Q: How does a nanobody grip a surface where leucines and phenylalanines sit among charged and amide side chains, some on helices and others on a loop at the chain's end? The target is the Restriction system protein Mrr-like N-terminal domain-containing protein from the Parcubacteria group.

Target sequence: MFKSSFPGKWGVEDLIVFSLYLSGKDKKQGLDFEDLTNECFKNFPQVFCLKKYPVWPDTRKLDRPLRDLRRKGLIKNDIKWRFFLTAKGEKIAREASKLLSQKKLFNF

Starting nanobody: QVQLQESGGGLVQAGGSLRLSCAASGNTSLIGVMGWYRQAPGKEREFVAAITTNGNTLYADSVKGRFTISRDNAKNTVYLQMNSLKPEDTAVYYCASLATGYWGQGTQVTVSS

A model of the two together, with the target as the first chain:
């Protein structure tokens, strides 16, 4: 039985973009902050959990990355603060999905 | 730590079906996104399918429409239903926890023509 760590090629911003894309709600419905946090935490708990209490999400892990993603034009929000992928963000999410289809994302 | 154990592999004729299972144990609260990969002799390991904790799926183009990934979160088990199998699907199939980077030991699938 071989063990390998999850590769560090993806930063927190990439995981947020990918989680929003995988939710299927990135275009029309959007995800508010709490729903997006839950999506990220459920998909990548080792990144988005409280280190001392890993059954709970650490919402601080999204604060700066969400601000940066908006500044970079990868996500946008509506007046109710629901988050959506922009066209640029969707392009990055599709690229990440292709990388899952390639060995490069997971060292063995 | 998380341990992953694949089962359900075997020999099947082309056009046939198999269902793989991947049981997770240990620190299962951190499993997150799960996936299946495969490696044919002399080839690099390739992605097959992934499933989020909430049930959303992603498939490699080569298996889309023929394979279905599913999960039972209460049993910490992920399944891969493989239909319309082809000789080119012959490989060792590996289960992985994408969130933790842990891999199973693999289960052999052989599709005869």
């Amino acid at each position: 039985m071989f063990k390998s760590s999850f590769p560090g090629k993806w930063g927190v911003e990439d995981l947020i973009v990918f989680s929003l894309y995988l939710s299927g709600k990135d275009k029309k419905q959007g995800l508010d902050f709490e729903d997006l946090t839950n999506e990220c935490f459920k998909n990548f708990p080792q990144v988005f959990c409280l280190k001392k209490y890993p059954v709970w999400p650490d919402t601080r892990k999204l604060d700066r990355p969400l601000r940066d993603l908006r500044r970079k034009g990868l996500i946008k929000n509506d007046i109710k603060w629901r988050f959506f992928l922009t066209a640029k963000g969707e392009k990055i999410a599709r690229e990440a999905s292709k990388l899952l289809s390639q060995k490069k994302l997971f060292n063995f | 730590q998380v341990q992953l154990q694949e089962s359900g592999g075997g020999l099947v004729q082309a056009g046939g079906s198999l269902r793989l299972s991947c049981a997770a144990s240990g620190n299962t609260s951190l499993i997150g996104v799960m996936g299946w990969y495969r490696q044919a002799p002399g080839k690099e390991r390739e992605f097959v399918a992934a499933i989020t904790t909430n049930g959303n799926t992603l498939y490699a183009d080569s298996v889309k429409g023929r394979f279905t990934i599913s999960r039972d979160n209460a049993k910490n088990t992920v399944y891969l239903q493989m239909n319309s199998l082809k000789p080119e699907d012959t490989a060792v199939y590996y289960c992985a926890s994408l969130a933790t980077g842990y891999w199973g030991q693999g289960t052999q699938v052989t599709v005869s023509s």

A: It has to cover greasy groups while leaving polar ones with partners. Every structure and outcome here is computed rather than measured, by comparing predicted interfaces. Each step modifies the parent sequence, the best design so far. Numbering is sequential along each chain, and residues are the nanobody's unless called the target's.

Q: What does T53I+N54K+L98P do?

A: It ranks worse. In the parent, CDR2's T53 hydrogen-bonds to the target's K42 backbone and N54 to target E39, while CDR3's L98 rests on target L100. The variant cannot be placed reliably, so no single substitution takes the blame.

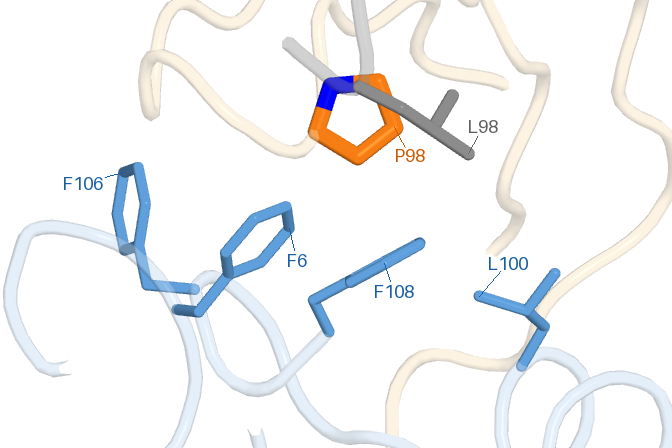
L98P, with the old side chain gray, the new one orange, and target F6, L100, F106 and F108 blue. Only one of the repeated predictions is pictured each time, with dashes for its possible hydrogen bonds; a bond that most other predictions lack is treated as absent in the text.

Q: And S29D+G32D+L58M?

A: This is predicted to be damaging. CDR1's S29 and G32 only graze the target around P45, as CDR2's L58 does at target S97 and L100. Added charge may be costly, but the variant's position is too uncertain to tell.

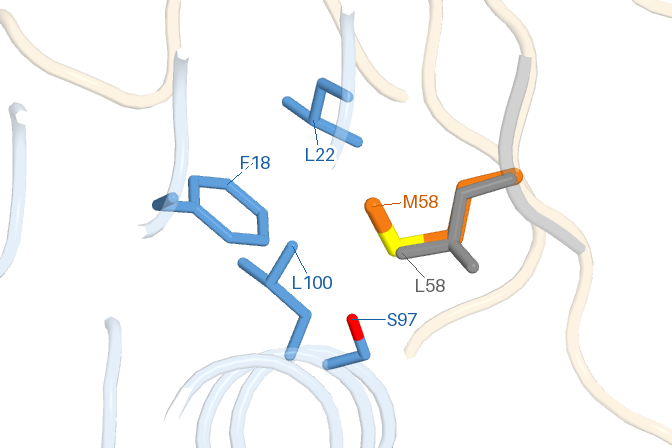
L58M, overlaid on the parent's pose, with target F18, L22, S97 and L100.

Q: What about T100I?

A: It is predicted to be advantageous and is carried forward. The CDR3 threonine skims target S4 and Q46, whereas isoleucine settles against Q46. Extra nonpolar contact probably outweighs the loss of N56's hydrogen bond to the target's L22 backbone.

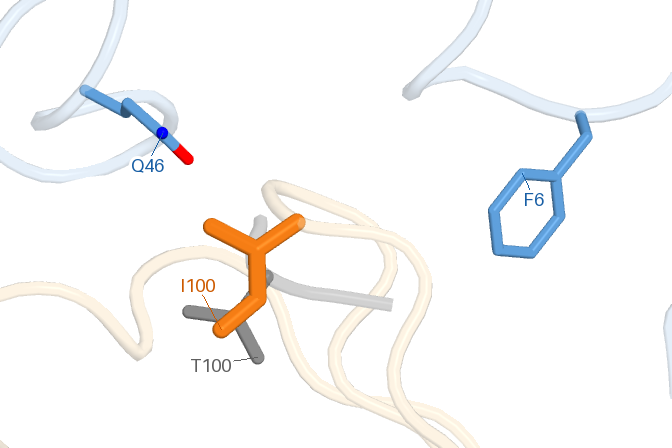
T100I with target F6 and Q46.

Q: How does L58T+S97G+G101F fare?

A: It ranks far worse. L58 lies against target L22 and S97, while the nanobody's S97 and G101 brush target F6. Shortening the leucine may sacrifice packing, though no dependable pose emerges to show it.

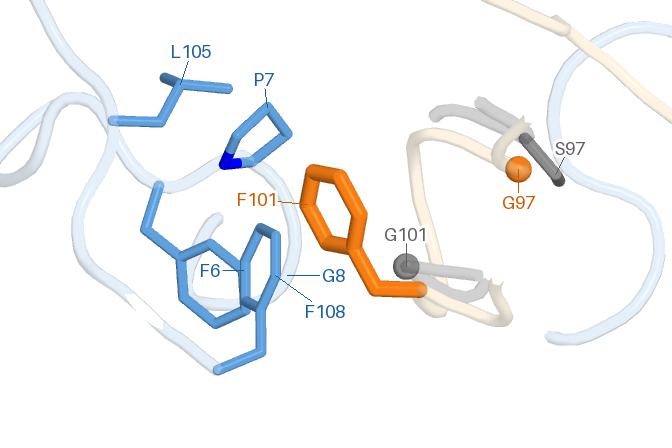
G101F and S97G with target F6, P7, G8, L105 and F108.

Q: And L30F+T52R+N56R?

A: Predicted binding is far worse. In the parent, L30 meets target Q46, and T52 and N56 both cover target L22. Two long, charged arginines may suit that leucine poorly, but the variant has no trustworthy placement.

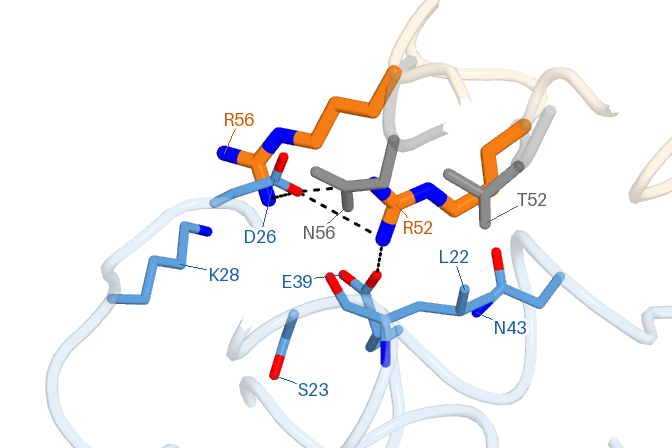
T52R and N56R with target L22, S23, E39 and N43.

Q: What happens with T52Y+L58F+G101A?

A: It is predicted to destabilize the complex greatly. T52 fits against target L22 and N43, with L58 also on that leucine. Two rings might crowd this patch, although the new contacts cannot be established.

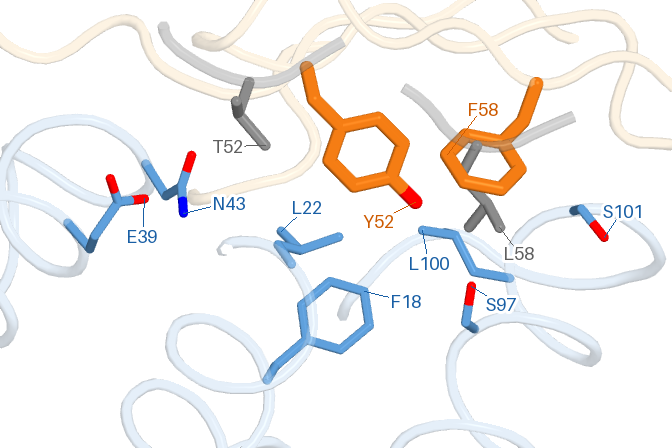
T52Y and L58F with target F18, L22, N43 and S97.

Q: What does V33L do?

A: It ranks better and joins the parent sequence. This CDR1 residue keeps its backbone hydrogen bond with target N43, while its packing narrows from target N43 and F44 to F44 alone. Framework R45 gains contact with target F106, so the benefit may be partly indirect.

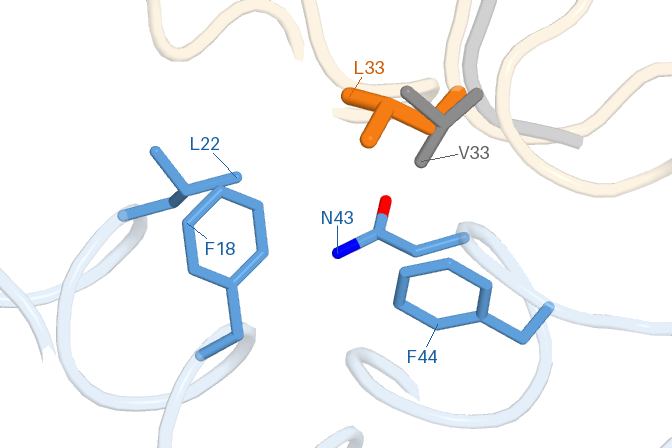
V33L with target F18, L22, N43 and F44.

Q: And L30I+L98I+A99T?

A: The variant is predicted to bind better, and all three substitutions are kept. The pose shifts: L98 only skirts target F6 through G8, but I98 lies against target L105 and F106 and pairs backbones with the latter. T99 retains alanine's contact with target F44 and adds a hydrogen bond to the target's N43 backbone, while I30 closes on target Q46.

These gains apparently outweigh losing the backbone bonds from L33 and T53 to target N43, and R45's contact with target F106. Their individual shares are unknown.

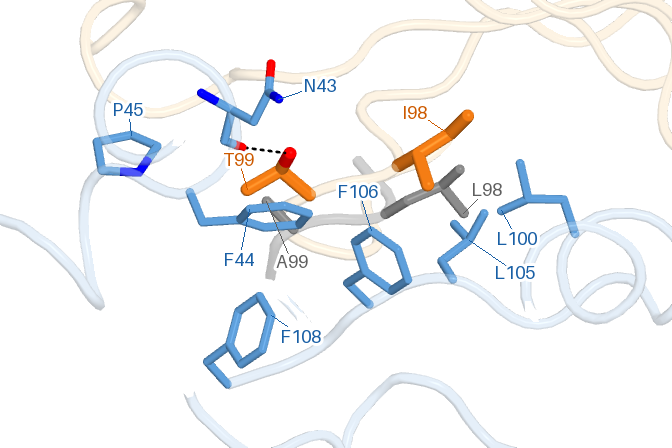
A99T and L98I with target N43, F44, L105 and F106.

Q: How about L33I+T53S+G101K?

A: It is predicted to be tolerated, ranking about level, so the parent stays. I33 sits more closely on target N43 and F44, while S53 loses the hydrogen bond to target K42. K101 exchanges glycine's bond to the target's F106 backbone for one to its F6 backbone, and I98 loses its own bond to target F106. Gains and losses seem to cancel.

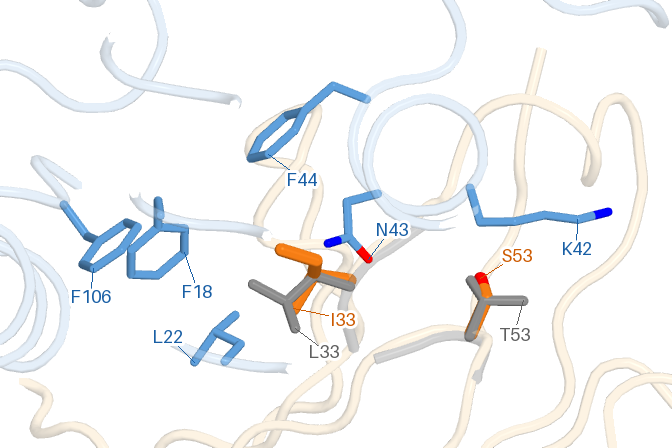
L33I and T53S with target K42, N43 and F44.

Q: What does I30Y do?

A: It ranks worse. Tyrosine reaches target P45 as well as Q46, but the pose shifts. I98 and W103 leave target L105, and I98 loses its backbone bond to target F106. New packing of Y37 and W103 against that phenylalanine apparently fails to compensate.

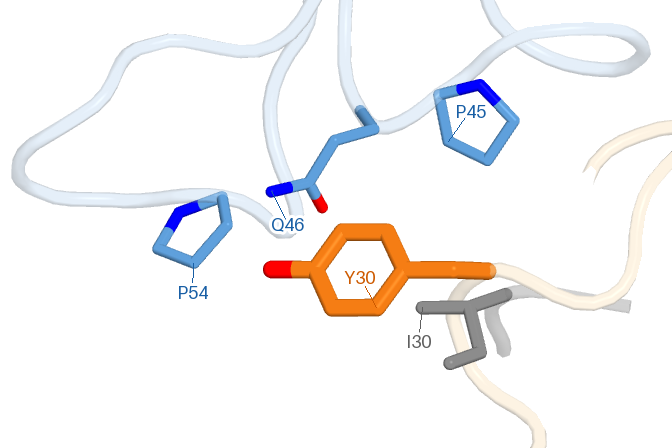
I30Y with target P45, Q46 and P54.

Q: And G101A on its own?

A: That is predicted to destabilize the complex. Glycine's backbone hydrogen bond with target F106 gives way to contact with target F108. Y37 and I98 lose target L105, and E44 loses its salt bridge to target K103. The added methyl may change how the target's tail lies.

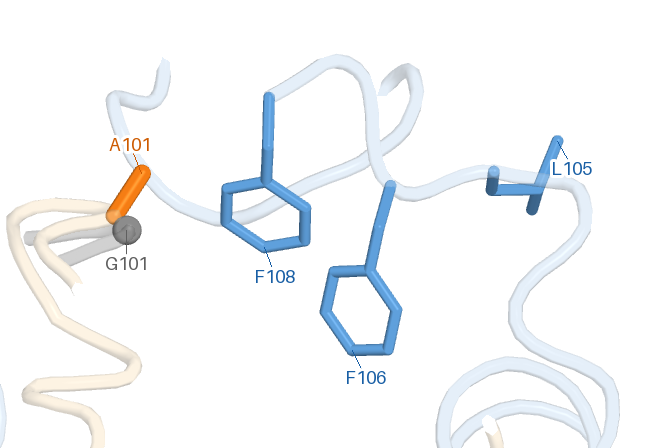
G101A with target L105, F106 and F108.

Q: What comes of T52I+T53I+Y102I?

A: This step is predicted to be severely damaging. The threonines contact target L22, K42 and N43, while Y102 scarcely reaches target L105. Isoleucine lacks the hydroxyl for T53's hydrogen bond, but that bond also disappears in the tolerated step containing T53S. Without a reliable pose, the cause stays open.

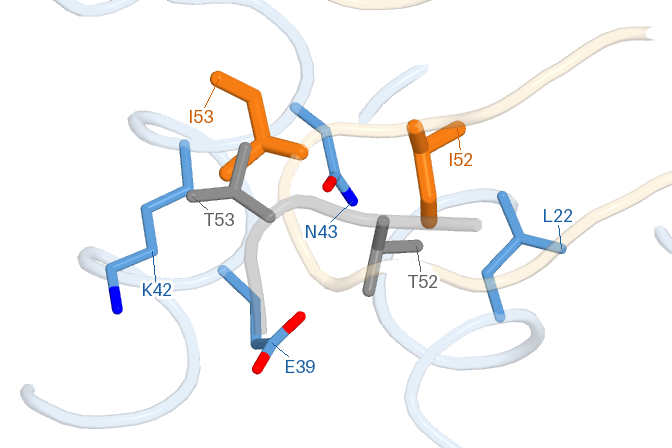
T52I and T53I with target L22, E39, K42 and N43.

Q: And I98Y?

A: It is predicted to bind far worse. Isoleucine nestles against target L105 and F106 beside a backbone hydrogen bond, whereas tyrosine yields no convincing arrangement. Its long, polar-tipped ring is probably too large here.

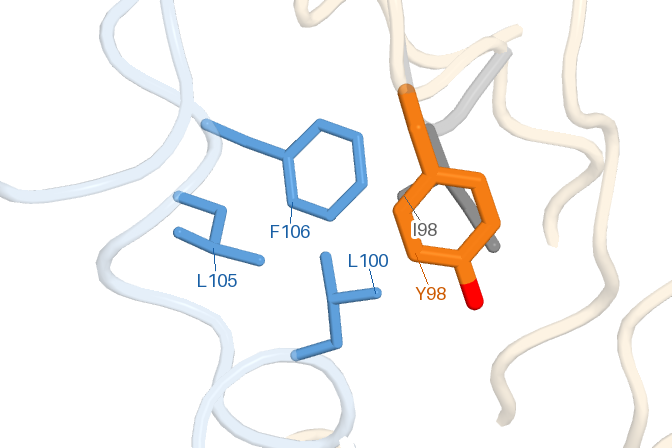
I98Y with target L100, L105 and F106.

Q: What about N54S?

A: It ranks about the same and is not adopted. Serine preserves the hydrogen bond to target E39, although asparagine's packing there and N56's bond to that glutamate are lost. A small donor seems sufficient.

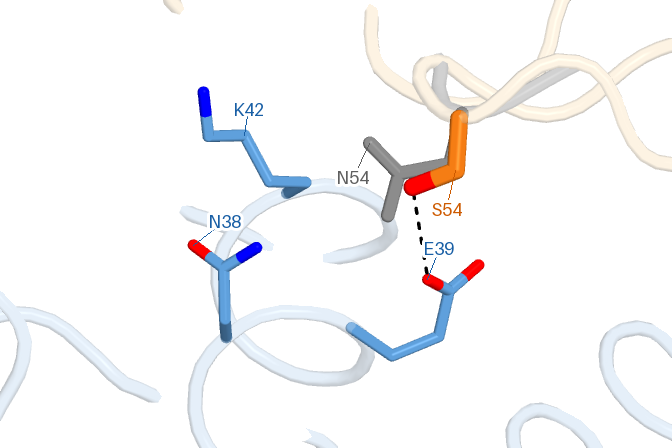
N54S with target N38, E39 and K42.

Q: How does A96P fare?

A: It ranks far worse. Alanine just brushes target L105, and proline makes no consistent contact. L33 regains its bond to target N43, but Y37's bond to target L100 and E44's salt bridge disappear. Proline may distort the base of CDR3, disturbing the neighboring framework.

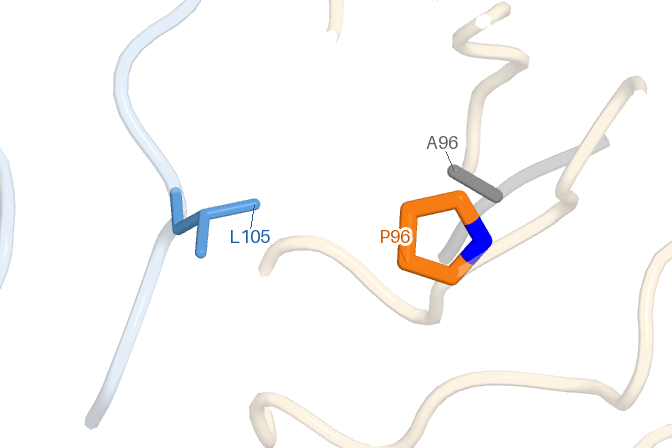
A96P with target L105.

Q: And T53E+N54K+I98V?

A: The combination is predicted to be strongly damaging. E53 and K54 replace hydrogen bonds with salt bridges to target K42 and E39. V98 still touches target L105 and F106 but lacks the backbone bond, while E44's salt bridge and T52's contact with target N43 vanish. The new charge pairs may not repay the cost of shedding water, though valine could equally be responsible.

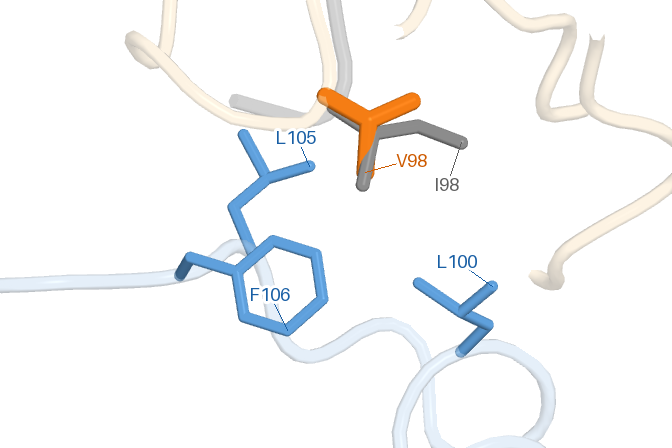
I98V with target L100, L105 and F106.

Q: What does I100Q do?

A: It ranks far worse. In this parent, isoleucine only grazes target Q46, F106 and N107, and glutamine grazes just Q46, so contacts do not explain the drop. Isoleucine outranks both threonine and glutamine, suggesting a nonpolar preference.

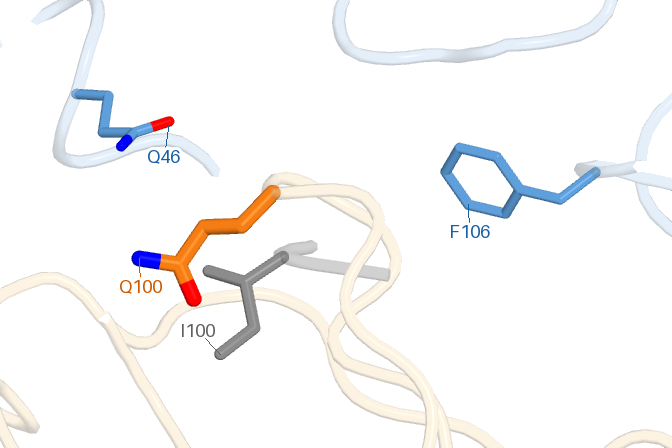
I100Q with target Q46 and F106.

Q: Which design is best overall?

A: The one carrying L30I+V33L+L98I+A99T+T100I. It ranks far better than the start, with moderate confidence in its predicted interface.

Final sequence: QVQLQESGGGLVQAGGSLRLSCAASGNTSIIGLMGWYRQAPGKEREFVAAITTNGNTLYADSVKGRFTISRDNAKNTVYLQMNSLKPEDTAVYYCASITIGYWGQGTQVTVSS

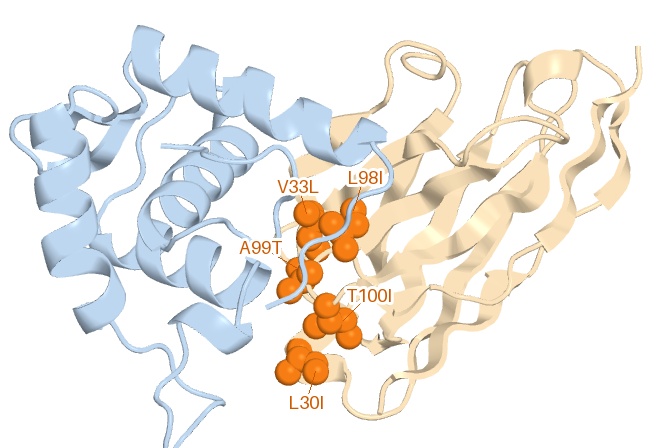
The final complex, with the target pale blue, the nanobody pale orange and the substituted side chains as orange spheres.

Q: What does this target want from a binder?

A: The predictions favor aliphatic packing alongside backbone hydrogen bonds. In CDR3, that means isoleucine at 98 against target L105 and F106, G101 bonding to the same tail, threonine at 99 by target N43 and F44, and isoleucine at 100. In CDR1, they favor isoleucine at 30 and leucine at 33.

In CDR2, they favor compact, neutral polar residues at 52, 53, 54 and 56, facing target L22, E39, K42 and N43. Framework aromatics Y37, F47 and W103 cover target L100 and L105, while E44 pairs with target K103.

They disfavor tyrosine at 30 or 98, proline at 96, glutamine at 100 and alanine at 101. Bulky or charged CDR2 replacements also fare poorly, though that evidence comes only from combined substitutions.